Client: Which surface does my 92-residue minibinder cover? The target is a uroporphyrinogen decarboxylase (URO-D) domain-containing protein from Pseudomonadota.

Target sequence: MSRERLDNFLNRNVTPAKALLTMFEPLAARVGSMEYAEMIAEPAFWGANLAKTGRLLDMDGLMLGMAPEISIDQENFSVAQEAFGRLVQTEQNSLGCMANMAGPLSLALHMFGEDGRVGELKQKTVEMAEAYCKIRPDILLLREGAALGQSPIAMPQRKAYNTLKNMATYYSVPLGIYLENYDPAFLPGLAKLKVPFIFFGADKDGAIPPLDALKNLAEDIDGIGVPLDFDDPEVAREQAEAYLSALPGLNILFTSLKELDRNTDLEATLALVSDLRSIGS

Starting binder: DDDDFDFLFDDDDEEDERYRDDFLDFIRRLRDRDDEDFSERLFRLGKLLAYFLAFKDDDDFSFDLFLRVVKKFNPSDITSLSELRDLLRRNR

Structure prediction before any mutation:
């Protein structure tokens, strides 16, 4: 497993680059022979299980803290921050280390039942972003869902994101959005956020994003994460080839439509990863 | 230089354009002084600017107030968002 592919994906001067990385925290708990709740309560187990699982699956890096509820509670966030710090200290020389936190709109929706009060959270989200950025992740991902993906982008949303971009840039940490549960009609507005990396999960109906929407976005970002159906290797390969054909000048990271859960077939998944890496050889 | 801070300012916001010009003028004046720690001061000012942008609308702080505070107080002595916010409130 090599961090070089992730480094090339994040580097604007090495284009086009390809990387492969999925969410697999529940699977990591299985690999470590423990429950998910047990793993995420113990910083040392959390990091070690992620690293072991990422190596077993030949992933280009590790995503920690993907569950949105981790950002909401200060004690849970503190545990995740410690776990990520340990992960960076032990693994970052050989694996990409990606930190995650709730994006400002999703945090507002969760805390207030609506996203209109996003301005009241700017201090909290900046402080959370700084806490991760001090650890120097390879990228900080802001996880967003319907609150961002099914609404027009207005000035309050842009201002919240500008503040987070400034904090990440101060620490030389690339900033990205991990977006799920979006309506494709709202994707063109994402360019207004001026975030260099956007990772897509499943849309509001469980589908991959439309290629035309991704092509329109390509000129405004440095790299894109695109989801594949890991449950169907032939479909996943076809999807990967379609993304590469549609986005020839853009750095691409392949990810999964769904987080890899405890029932994931490790051997089948590694075989798919190997097949995907052979595209264009 | 000028491109180092463009990411802080929204091109579609007239207020941000004015802030950009004022901030760049401030940075140029700092650079023109014979000051060995200019890079370190610029680094810390970037963080304080991020803090300011996080709450300025909530407290209705002006950019002129921000510039006055960072000129008056050593940026190295302002180590948290809360500290900057309190200083701005006290110096209104």

Consultant: It covers a mostly helical patch, with the target's K122, Q123, V126 and E130 along one stretch and R158, K159, N166, M167 and Y170 along another. The binder presents its second helix, part of its fourth, and an acidic loop near its N-terminus. Residues we discuss above position 100 are the target's, and the others are the binder's. All structures and binding outcomes here come from computation, not measurement.

Client: With the starting design as the incumbent, does L81E impair binding?

Consultant: Yes, predicted binding is impaired. L81, in the fourth helix, rests against the target's Q123, and with glutamate the model cannot place the binder reliably. Swapping a hydrophobic contact for a charge near the target's E127 is a plausible cause.

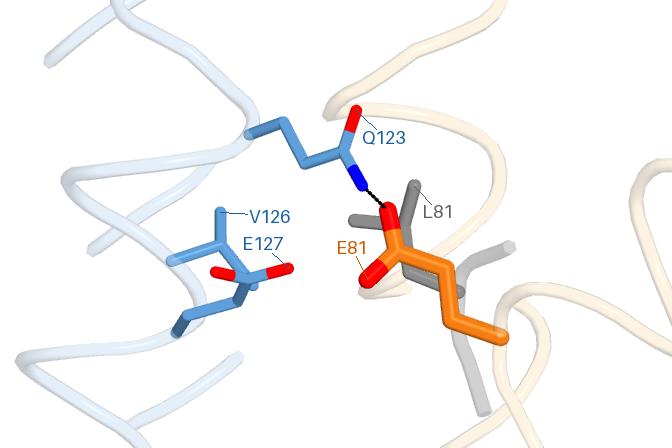
L81E near the target's Q123, V126 and E127, with the old side chain gray, the new one orange and target residues blue. Each close-up shows one of several predicted models, with close polar atoms joined by dashes; only those that persist from model to model count as bonds in the text.

Client: Is D16Q+K47R predicted to be the better binder?

Consultant: No, it is predicted to be worse. D16, in the first helix, only grazes the target's N162, while K47, in the second, forms a salt bridge with E130 and lies against Y170. The variant has no dependable bound structure. Arginine keeps the positive charge, and I cannot tell which mutation is responsible.

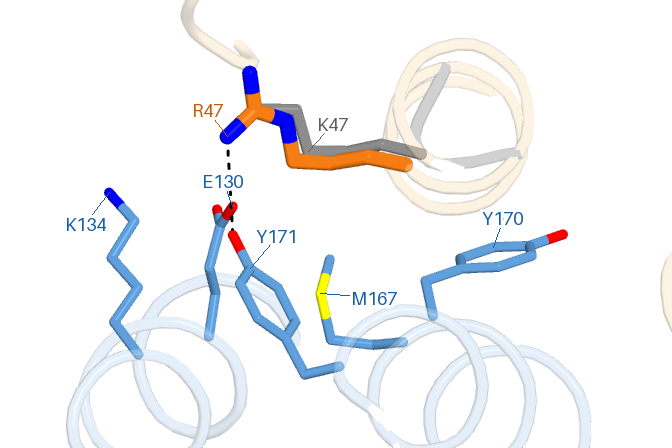
K47R with the target's E130, K134, M167, Y170 and Y171.

Client: If we make F43R+F55L, do we lose affinity?

Consultant: No, predicted affinity is kept. Both sit in the second helix. Like the phenylalanine, R43 leans on the target's Y170, and it adds a hydrogen bond to that residue's backbone. L55 reaches Q123, where F55 has no lasting contact, and the binder's D57 pairs with K122. These additions bring no clear gain, so the starting design stays.

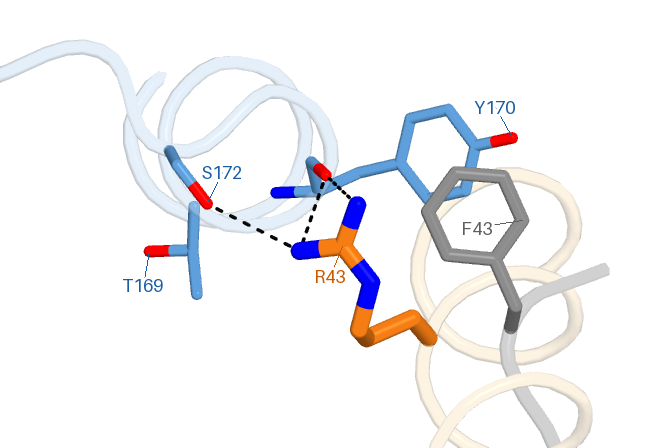
F43R with the target's T169, Y170 and S172.

Client: Should I prioritize R85K when choosing which binders to make?

Consultant: There is no particular reason to, as predicted binding is about unchanged. Arginine and lysine both donate a hydrogen bond from the fourth helix to the target's Q123, so they appear interchangeable here.

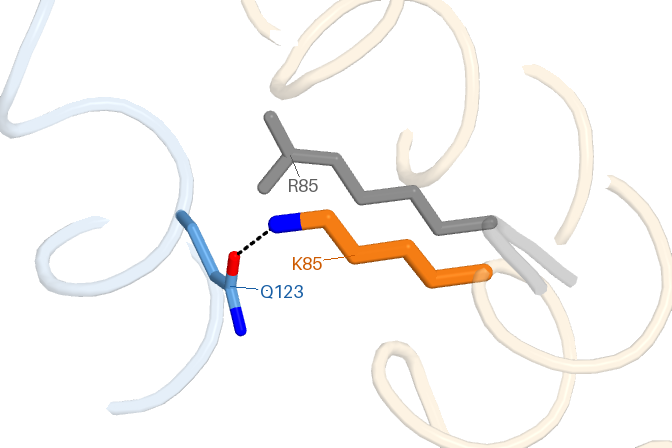
R85K beside the target's Q123.

Client: Does F43H+A50I impair binding?

Consultant: No, it greatly improves predicted binding and becomes the incumbent. In the second helix, A50 touches only the target's N166, whereas I50 also reaches M167 and Y170. The larger, branched side chain probably fills hydrophobic space that alanine leaves open. H43 keeps a ring against Y170 and adds hydrogen bonding to it, and the binder's K47 gains a hydrogen bond to Y171. Since the mutations arrive together, the gain belongs to the pair.

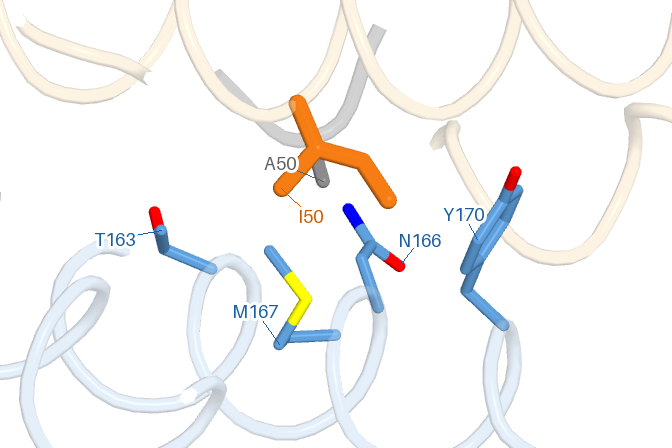
A50I among the target's T163, N166, M167 and Y170.

Client: Is D6Q predicted to be better than this new incumbent?

Consultant: No, the two are predicted to be comparable. Position 6 is in the acidic loop, but neither aspartate nor glutamine holds a contact with the target, so that charge seems dispensable.

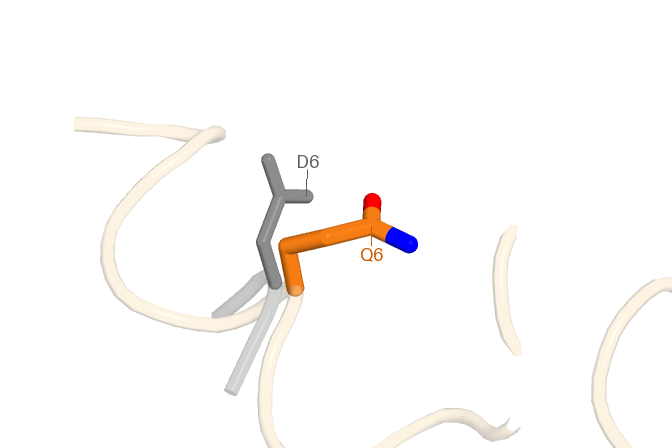
D6Q, with no target residue close enough to be drawn.

Client: Would A54E cost us affinity?

Consultant: Yes, predicted affinity falls sharply. A54, in the second helix, sits against the target's K122 and V126, and the glutamate variant finds no convincing placement. You might expect a salt bridge with K122, but the likelier reading is that a long, charged side chain fits poorly where a methyl group meets valine.

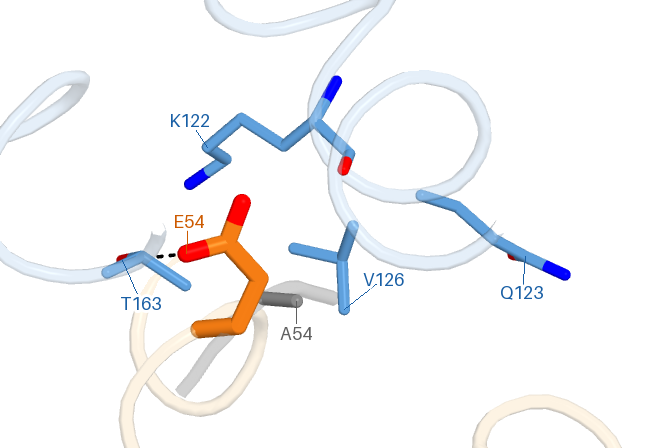
A54E with the target's K122, Q123, V126 and T163.

Client: Should I prioritize L53Y+F55I?

Consultant: Yes, predicted binding rises, and this variant takes over as incumbent. The mutations flank A54. Position 53 hydrogen bonds to the target's K122 through its backbone before and after, so the contacts show no special role for tyrosine. I55 settles against Q123, which F55 only brushes. A compact aliphatic group may fit better there, though neither mutation is tested alone.

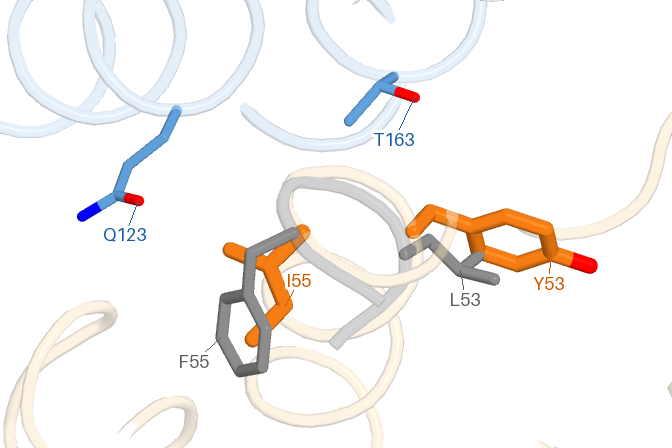
L53Y+F55I with the target's Q123 and T163.

Client: Does A54L+I55M impair binding?

Consultant: Yes, severely, according to the prediction. In the incumbent, A54 meets the target's V126 and I55 meets Q123, but the variant cannot be positioned with confidence. Leucine is uncharged, so together with A54E this suggests that size matters at 54, although methionine may share the blame.

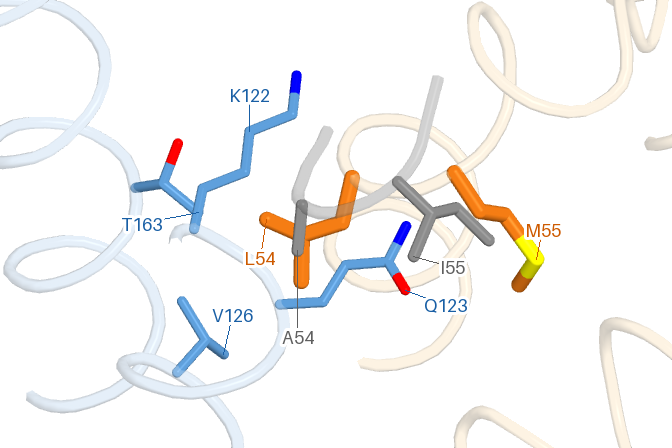
A54L+I55M with the target's K122, Q123, V126 and T163.

Client: Is L8T predicted to be the better binder?

Consultant: Yes, it is predicted to be better, and we carry it forward. In the loop, L8 lies against the target's N166 and hydrogen bonds to it through the backbone. T8 gives up that packing, but its backbone now bonds to both N162 and N166. A smaller, polar residue may let the loop settle better against these amides. The trade is not simple, because the binder's F7 loses contact with T169 and Y170, and D10 loses a hydrogen bond to N162.

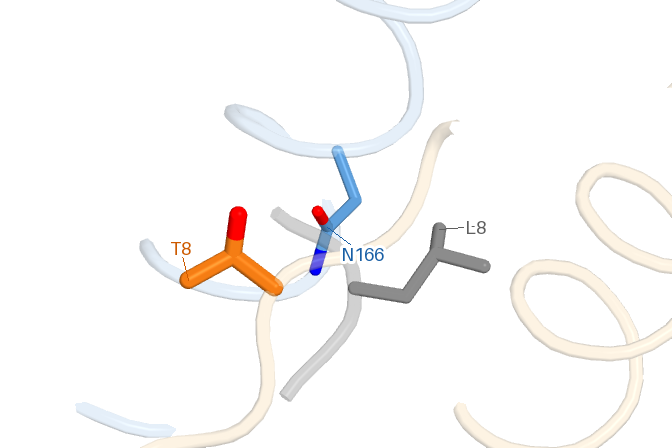
L8T beside the target's N166.

Client: If we make I55S+R85S, do we lose affinity?

Consultant: No, predicted affinity holds, and the incumbent stays. Both positions face the target's Q123. S55 hardly reaches it and S85 drops the arginine's hydrogen bond, while a backbone-to-backbone hydrogen bond appears between the binder's A54 and Q123. That may compensate, or these side chains may simply contribute little.

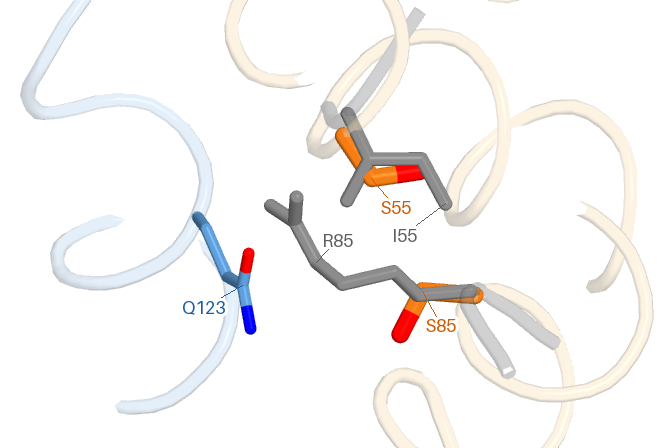
I55S+R85S around the target's Q123.

Client: Should I prioritize F7Q+D58F?

Consultant: No, deprioritize it, because predicted binding drops steeply. In the loop, F7 rests on the target's N166, and Q7 offers a backbone hydrogen bond instead. In the second helix, D58 skims G119, whereas F58 lies against E120. The binder's H43 gains a backbone hydrogen bond to Y170, but D10 loses its salt bridge with R158. Weaker anchoring of the loop could explain the drop, though so could the bulky ring at 58.

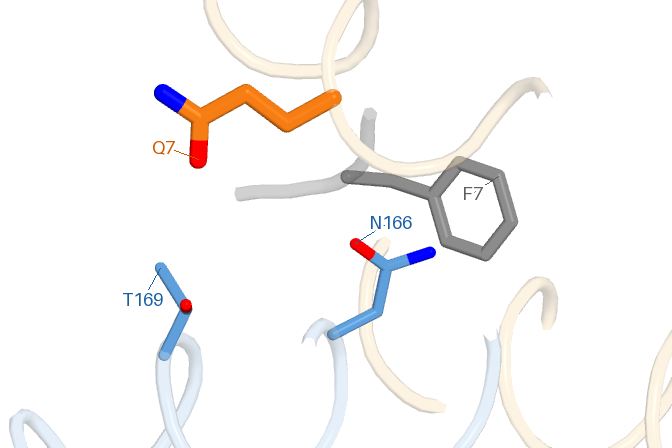
F7Q with the target's N166 and T169, the old binder laid onto the new pose.

Client: Does I50A+A54V impair binding?

Consultant: Yes, modelled binding is far weaker, with no trustworthy bound arrangement. The variant removes the isoleucine that spans the target's N166, M167 and Y170, and adds bulk where A54 meets V126. Either could hurt, and their effects cannot be separated.

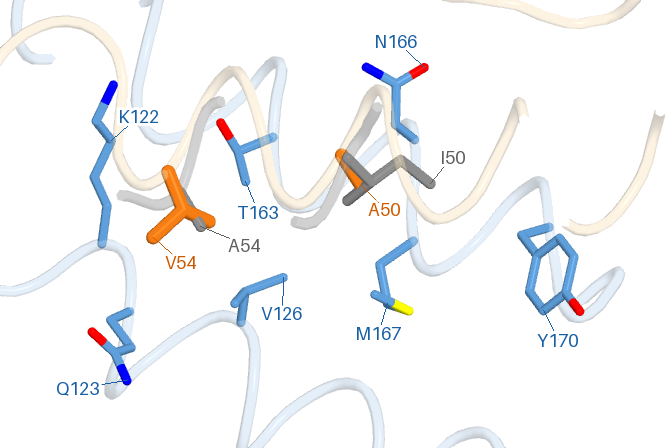
I50A+A54V with the target's K122, Q123, V126, N166, M167 and Y170.

Client: Is H43F+K47R predicted to be the better binder?

Consultant: No, it is predicted to be comparable. F43 loses the histidine's side-chain hydrogen bond to the target's Y170, but still packs there and bonds through its backbone. R47 preserves the lysine's contacts with E130, Y170 and Y171, although it comes near the like-charged K134, and the binder's D12 loses its salt bridge with R158. Arginine is therefore tolerated in this setting, unlike in D16Q+K47R. The result also hints that I50 matters more than H43 in their joint gain, without isolating it.

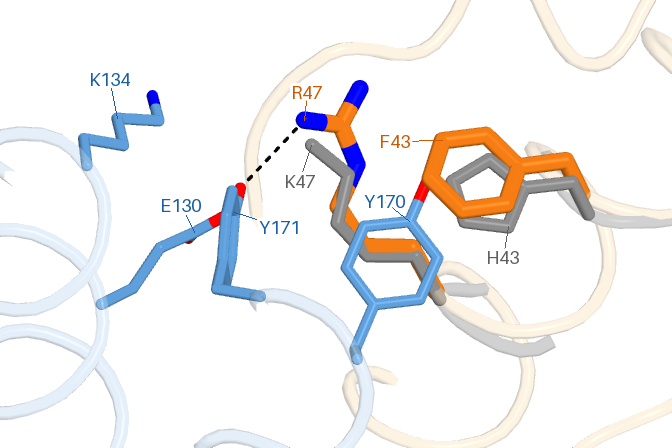
H43F+K47R with the target's E130, K134, Y170 and Y171.

Client: Would G46E cost us affinity?

Consultant: No, computed affinity stays about level. G46, in the second helix, has no persistent target contact in the incumbent. E46 lies against the target's Y170, and the binder's H43 adds a backbone hydrogen bond to that tyrosine. There seems to be room for a side chain but little reward, so we keep glycine.

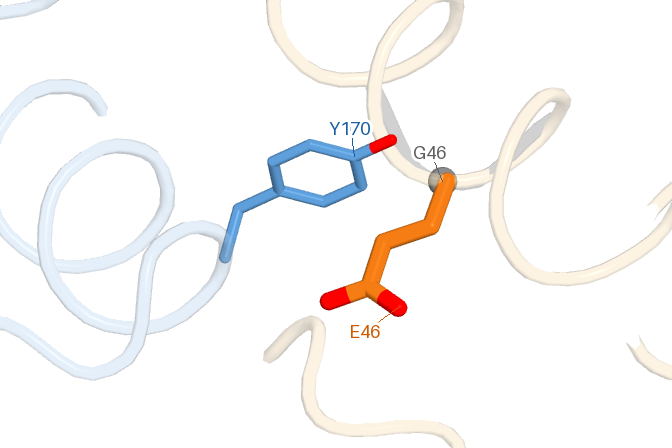
G46E beside the target's Y170.

Client: Should I prioritize F7V+K47N?

Consultant: No, predicted binding falls. V7 scarcely reaches the target's N166, on which F7 packs. N47 still touches Y170 but loses the salt bridge with E130 and the hydrogen bond to Y171, as one might expect of a shorter, neutral side chain. Both mutations remove contacts, so either may contribute.

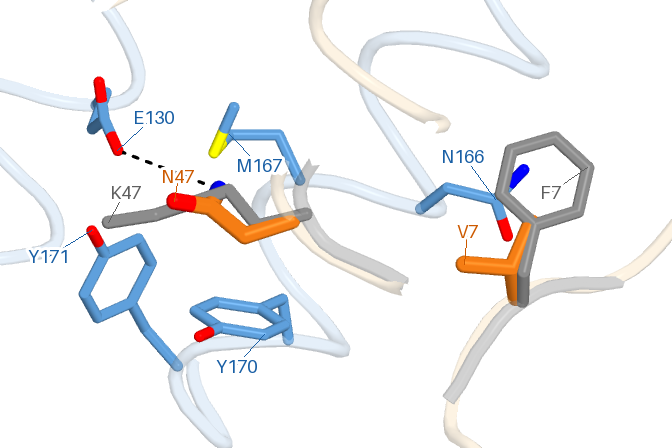
F7V+K47N with the target's E130, N166, M167, Y170 and Y171.

Client: Which design comes out best overall?

Consultant: The one carrying L8T+F43H+A50I+L53Y+F55I. It is predicted to bind far better than the starting design, and its interface is modelled with confidence.

Final binder: DDDDFDFTFDDDDEEDERYRDDFLDFIRRLRDRDDEDFSERLHRLGKLLIYFYAIKDDDDFSFDLFLRVVKKFNPSDITSLSELRDLLRRNR

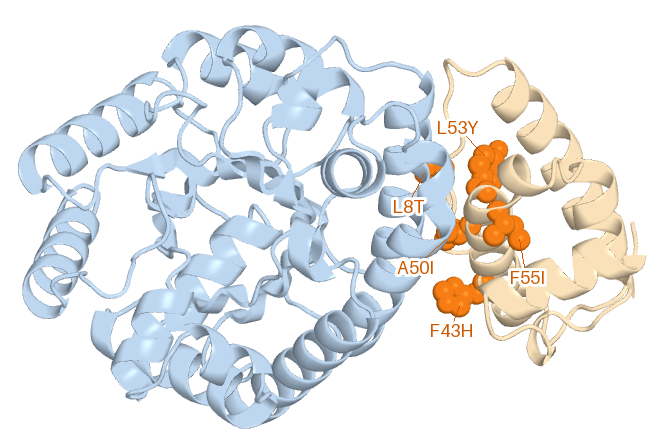
The whole final complex, with the target pale blue, the binder pale orange and the side chains that differ from the start as orange spheres.

Client: What does this target want from a binder?

Consultant: The predictions favor a second helix that fits closely against the target. That means a branched hydrophobic residue at 50 against N166, M167 and Y170, and a small alanine at 54 against V126. They also favor a long, positive side chain at 47 to pair with E130, and a residue at 43 that packs on Y170, as histidine and phenylalanine both do. The binder's Y51 contacts E130 and M167, though no variant tests it. Y53 and I55 help as a pair, yet 55 accepts serine alongside R85S.

In the loop, the predictions favor threonine at 8, with its backbone bonded to N162 and N166, and probably phenylalanine at 7. The binder's D10 and D12 pair with the target's R158, and D13 and E15 with K159, a charge match that looks worth keeping although it is never mutated directly. In the fourth helix, leucine is preferred to glutamate at 81, against Q123 and V126. Positions 6, 46 and 85 appear forgiving.

The predictions argue against glutamate at 54 or 81. With less certainty, since those mutations come in pairs, they also argue against adding bulk at 54, shrinking 50, removing the ring at 7 or neutralizing 47.